# A helical minibinder against an MpsC family protein

The starting design is a 64-residue minibinder with three helices, lying against a mostly helical surface of a Na-translocating system protein of the MpsC family from Patulibacter sp. DM4. Every structure here is a prediction, and every binding outcome is inferred from those predictions, with nothing measured.

Target: MAWSPAPRTVARHAPPGLGCERCRVGARTRSGAKEIANGIAQIYKDSYGRGPEAIRVYNVRQDAVLCVLEGTHSAAERTQVEMGEARRVRETRVFVQTGRRASSCDVVAAATNRSVRGYVAGHDPVQDISTEFFLLDPDPAERS

Starting binder: MSSSEKYNKYSKKNLEEMKKFYKRLIKFFEEQMIKEKGKVRGEQAKKLAEERREALKEVEKALQ

At one end of the interface, binder K6, Y7 and Y10 cover target M83, with K6 and Y7 also making polar contacts to target E85. In the middle, binder M18 and F21 rest on target A76, and binder Y22 hydrogen bonds to target Q80 and E85. At the other end, binder F28, F29, Q32, R41, Q44, A45 and L48 surround target F95. Nearby, binder E51 and R52 sit close to like charges, target E91 and R88 respectively.

All mutations are in the binder. Each variant is built on and compared with the reference, the best design so far.

## The rim and the central contacts

E58->I makes little difference to predicted binding. Neither the glutamate nor the isoleucine holds a steady contact with the target, so this part of helix 3 seems to offer the new hydrophobic side chain nothing to settle against.

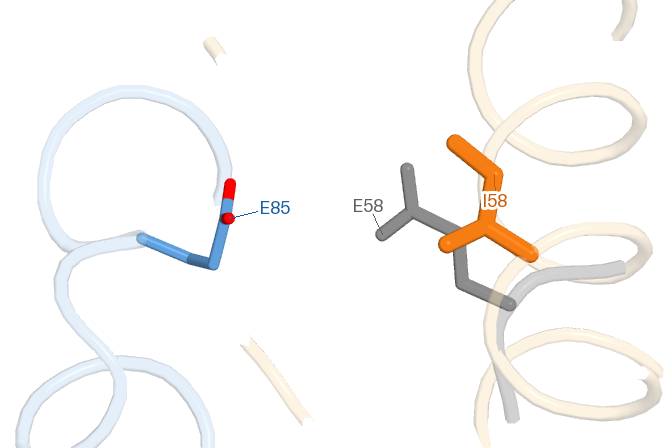
E58->I near target E85, with the old side chain in gray, the new one in orange and target residues in blue. These views use one predicted model apiece and draw its polar contacts as dashes; the discussion ignores those that don't recur across predictions.

With Y7->F/E51->L, predicted binding again stays about level. Position 7 gives up its packing on target M83 and its hydrogen bond to E85, while position 51 no longer puts a negative charge beside target E91. The binder shifts, bringing its F21 against target Y48 and S74. Losses and gains may simply cancel.

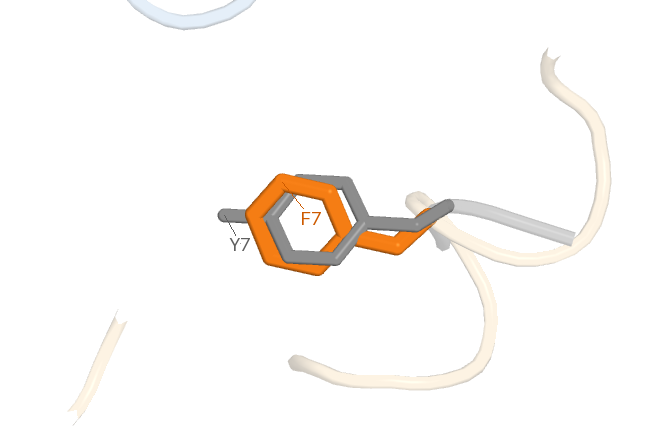
Y7->F, with the old binder laid onto the new pose and no target residue close enough to draw.

F21->L/F29->L is predicted to bind far more weakly. Binder F21 lay on target A76 and E77, whereas the leucine only grazes the surface. Position 29 keeps target F95 but loses T92, and the pose moves. The smaller side chains probably fill the interface less well, though this variant cannot apportion the loss.

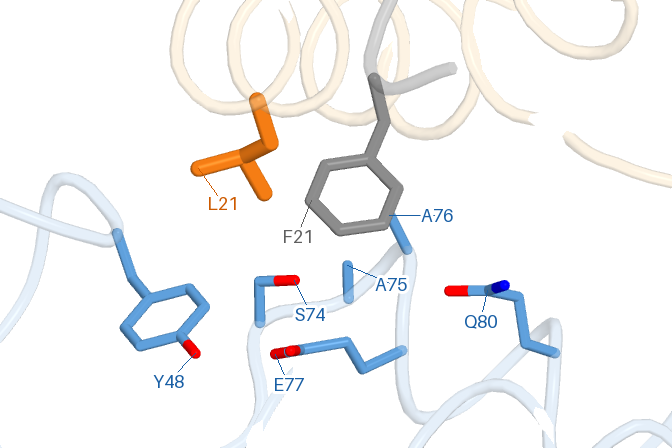
F21->L beside target Y48, S74, A76, E77 and Q80.

## Around target F95 and Q80

K6->F/R41->K weakens predicted binding. The phenylalanine packs on target T79 and M83 but cannot replace the salt bridge to E85. The lysine still lies on target F95, without the arginine's hydrogen bond to its backbone. The pose also shifts, and either mutation could be responsible.

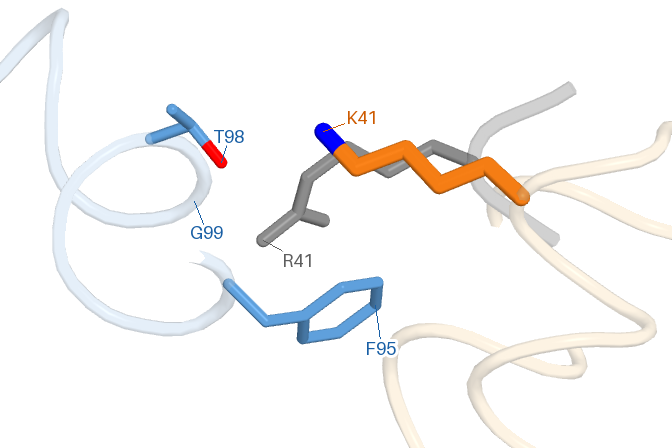
R41->K beside target F95, T98 and G99.

R41->L, on its own, is predicted to bind about as tightly as the reference. The backbone hydrogen bond disappears here too, but leucine packs on both target F95 and T98, and binder F28 picks up target W3. Extra nonpolar contact can apparently stand in for that bond.

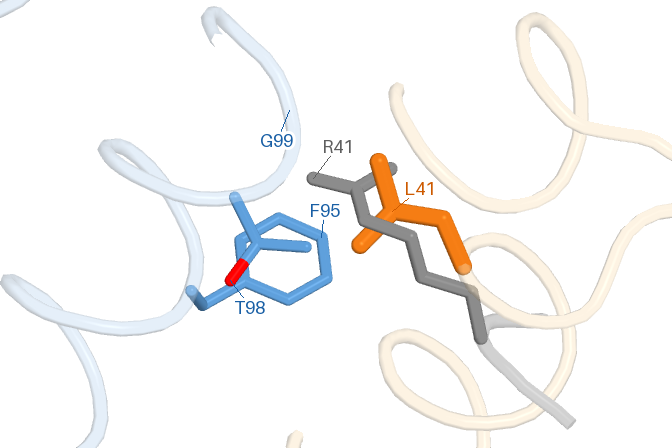
R41->L with target F95, T98 and G99.

For Y22->M/A45->M, the prediction is much weaker binding. No reliable pose emerges, so the new contacts are unknown. Methionine cannot reproduce the tyrosine's hydrogen bonds to target Q80 and E85, and at position 45 it may be too large for the space an alanine occupied against target F95.

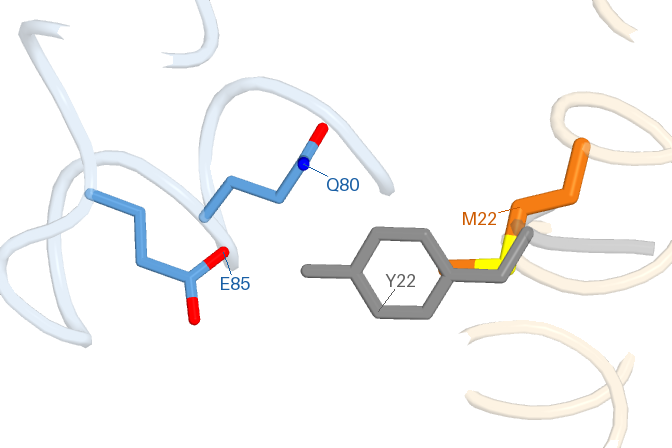
Y22->M with target Q80 and E85.

F21->D leaves predicted binding essentially unchanged. The ring's packing on target A76 and E77 gives way to a hydrogen bond with S74, and in the shifted pose binder E51 forms a salt bridge with target R88. An aromatic at 21 is thus replaceable, which casts some suspicion on F29->L in the earlier leucine pair.

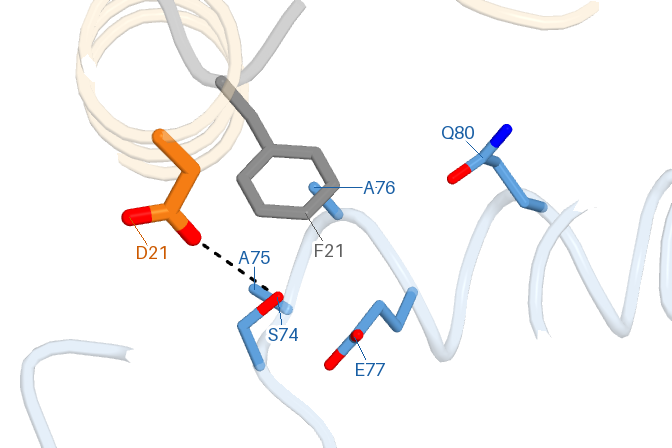
F21->D near target S74, A76, E77 and Q80.

Y7->K/F28->I is predicted to bind much more weakly. The lysine finds no lasting partner, and position 28 leaves target F95 and V96 for S47 as the binder moves. Since position 7 lost its contacts at no net cost in Y7->F/E51->L, the missing ring at 28 is the likelier cause.

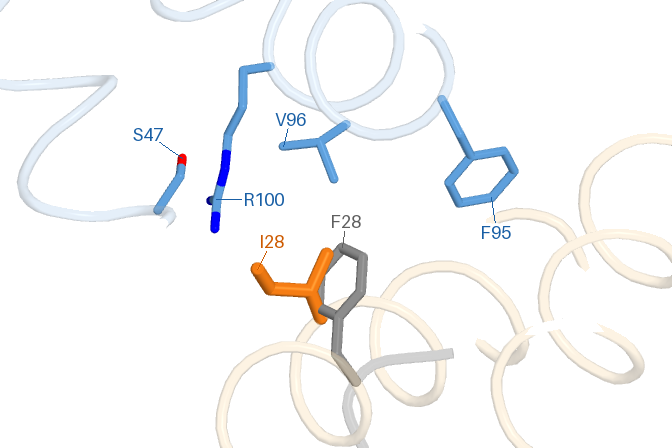
F28->I among target S47, F95, V96 and R100.

## The helical face from target R88 to G99

A55->S is predicted to bind far more tightly, and it becomes the reference. Both alanine and serine only brush target R88, and binder Y22 actually loses its hydrogen bond to target Q80. A small hydroxyl group is a reasonable neighbor for an arginine, but the contacts do not explain a gain this large. All later variants carry S55.

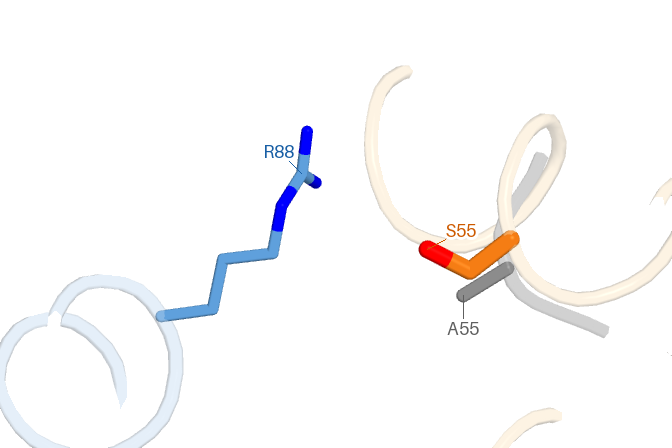
A55->S next to target R88.

Predicted binding is weaker with F28->W. In the new reference, the phenylalanine touches target W3, F95 and V96, and the tryptophan keeps only F95 and V96. The bulkier indole may fit this space less comfortably.

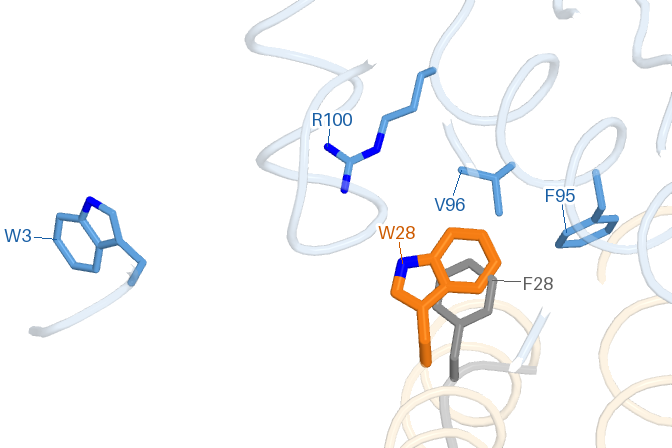
F28->W among target W3, F95, V96 and R100.

R41->F/A45->N brings a large drop in predicted binding. The model cannot place this binder with confidence. In the reference, R41 hydrogen bonds to target T98 as well as the F95 backbone, and A45 lies against F95. Removing those bonds while enlarging both neighbors' bulk near the target ring plausibly disrupts the fit.

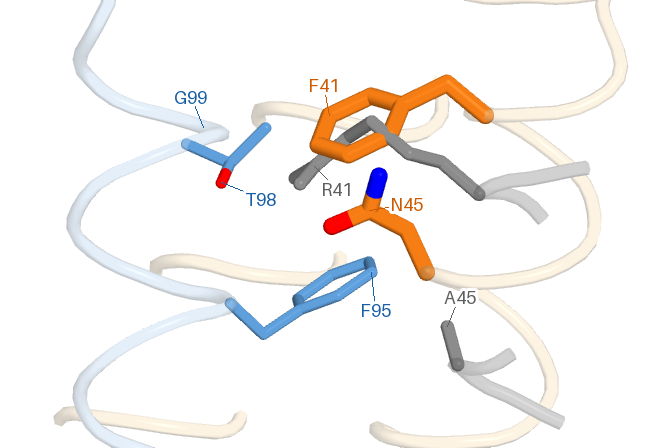
R41->F/A45->N with target F95, T98 and G99.

F28->Y has no clear effect on predicted binding. Like tryptophan, tyrosine holds target F95 and V96 and lets go of W3, while binder L25 gains target T92. Losing W3 therefore seems insufficient to explain the tryptophan result, and ring size or shape may matter more.

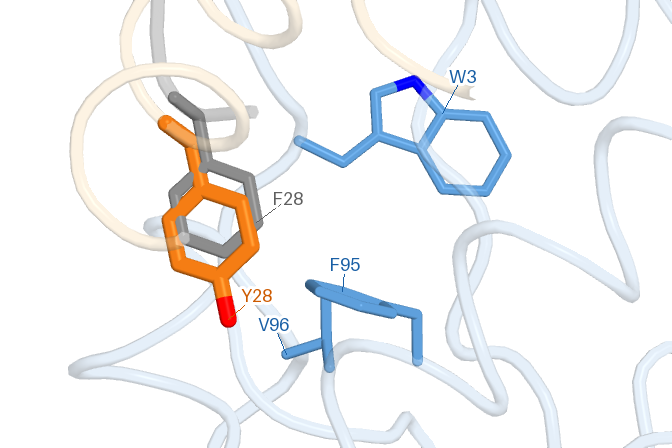
F28->Y with target W3, F95 and V96.

The F28->L/R41->I variant is predicted to bind far more weakly. Leucine at 28 abandons target W3, F95 and V96 for S47, much as isoleucine did. Position 41 keeps its packing on target F95 but loses its hydrogen bonds. The recurring move toward S47 suggests that 28 needs a ring, although I41 may share the blame.

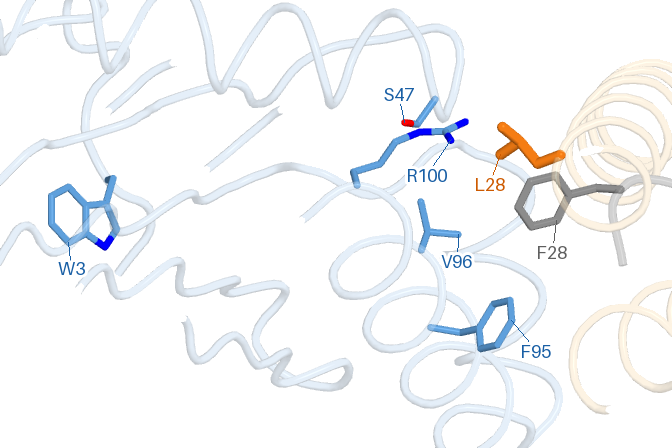
F28->L among target W3, S47, F95, V96 and R100.

R41->N alone makes predicted binding much weaker. The short amide hardly reaches target F95 and makes neither of the arginine's hydrogen bonds. The binder shifts, and its F29 comes off target T92. Read alongside the tolerated leucine, this suggests that position 41 needs substantial packing on F95, and that polarity is not enough.

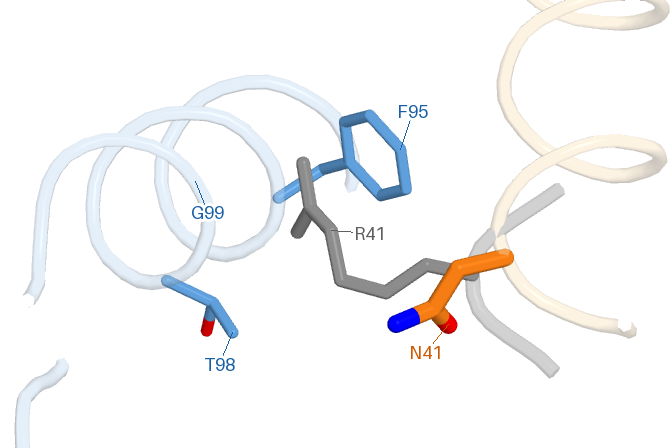
R41->N beside target F95, T98 and G99.

With A45->E/E51->M, the design is predicted to bind far more weakly. There is no dependable pose to inspect. Methionine would remove the like charge near target E91, but glutamate puts a larger, charged group where alanine met target F95. Position 51 accepted leucine in an earlier pair, so position 45 is the stronger suspect.

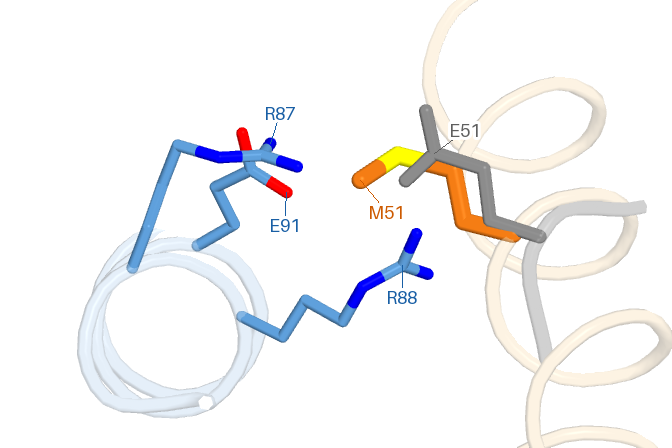
E51->M near target R87, R88 and E91, with the variant laid onto the earlier design's pose.

F28->W/A45->L also lowers predicted binding sharply. Both new side chains touch target F95, and the tryptophan reaches V96 and G99, but binder Q32 loses F95 and binder F29 loses T92. The drop exceeds that of F28->W alone, so the leucine appears to add a penalty, perhaps by crowding its neighbors off the target.

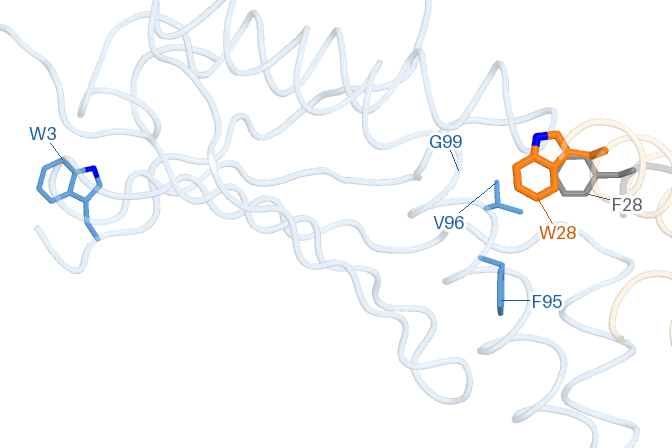
F28->W with target W3, F95, V96 and G99.

## The target's N-terminus and the surface around A76

R24->E is predicted to bind neither more tightly nor more weakly. The arginine only skims target W3, and the glutamate lies against target M1 instead. Tolerance of a charge reversal suggests that this position is peripheral.

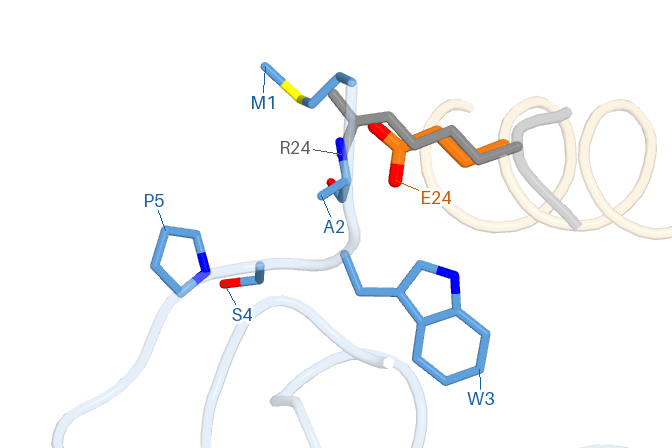
R24->E alongside target residues M1 to P5.

M18->L/L48->I is predicted to bind more tightly and takes over as the reference. Position 18 keeps target A76 and trades T79 for M83, a good nonpolar partner for leucine. Position 48 moves from target F95 to E91. Elsewhere, binder Y22 packs on target Q80 and binder E51 on target R88, while binder R52 loses its hydrogen bonds to target T92 and the R88 backbone. Better packing may outweigh those bonds, but neither mutation can be credited separately.

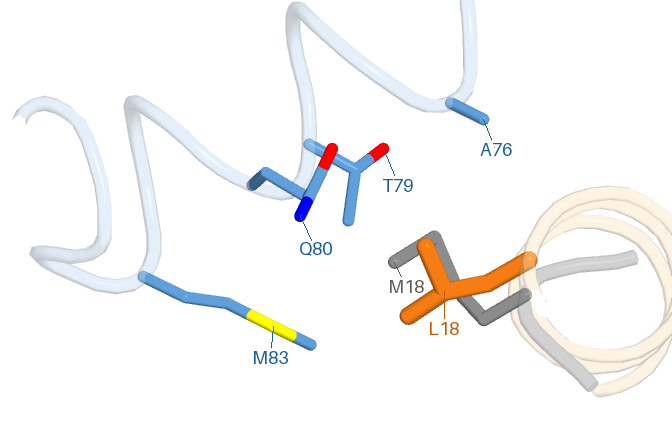
M18->L with target A76, T79, Q80 and M83.

L18->V/E31->D is predicted to bind more weakly than this reference. Valine touches target T79 and loses both A76 and M83, while position 31 has no steady contact before or after. Binder S55 and R52 gain hydrogen bonds to target R88, but R52 loses a salt bridge to E85. Valine's shorter reach is a likely cause, though both new residues are also poorer helix formers.

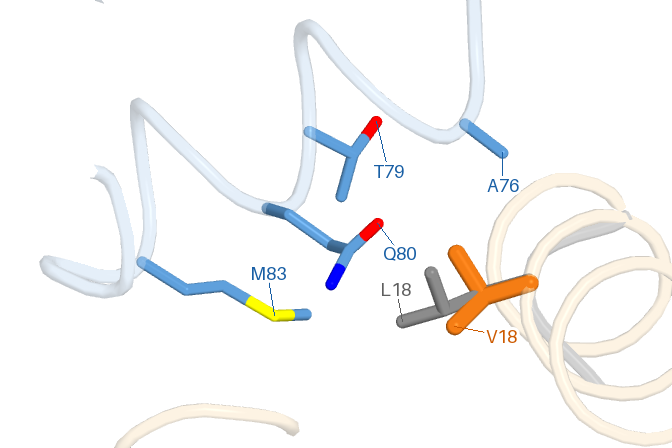
L18->V with target A76, T79, Q80 and M83.

## What this target wants from a binder

The best design carries M18->L/L48->I/A55->S. It is predicted to bind far more tightly than the starting design, with a confidently modelled interface.

Final binder: MSSSEKYNKYSKKNLEELKKFYKRLIKFFEEQMIKEKGKVRGEQAKKIAEERRESLKEVEKALQ

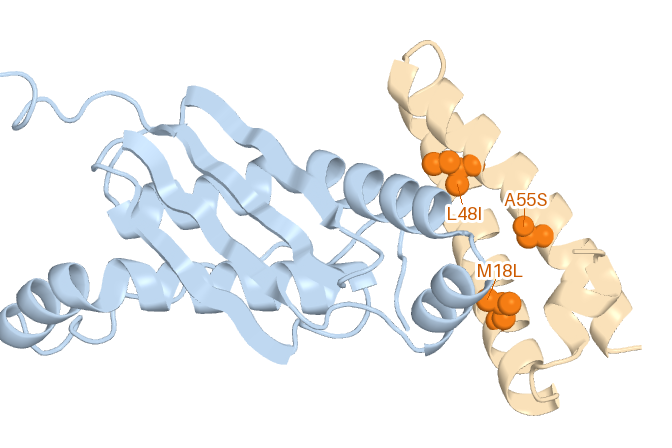
The final complex, with the target in pale blue, the binder in pale orange and side chains that differ from the start as orange spheres.

The predictions favor a snug enclosure of target F95. Binder position 28 does best with phenylalanine or tyrosine, and F29 is worth keeping against target T92 and F95. Position 41 suits arginine, which both packs and hydrogen bonds, with leucine tolerated in the starting background. Position 45 favors alanine: every larger replacement accompanies much weaker predicted binding, although none is tested alone.

Across the rest of the interface, the models favor leucine at binder position 18, spanning target A76 and M83, together with isoleucine at 48. Serine at 55, beside target R88, gives the largest predicted gain, for reasons that remain unclear. The final model also has binder Y10 on target T79 and M83, Y22 on Q80, and salt bridges from binder K6 and R52 to target E85 and from binder E51 to target R88. Binder positions 21, 24 and 58 each accept a very different side chain.

The predictions argue against tryptophan at 28 and asparagine at 41 and, on the less direct evidence of paired mutations, against aliphatic residues at 28 or 29, extra bulk at 45 and valine at 18.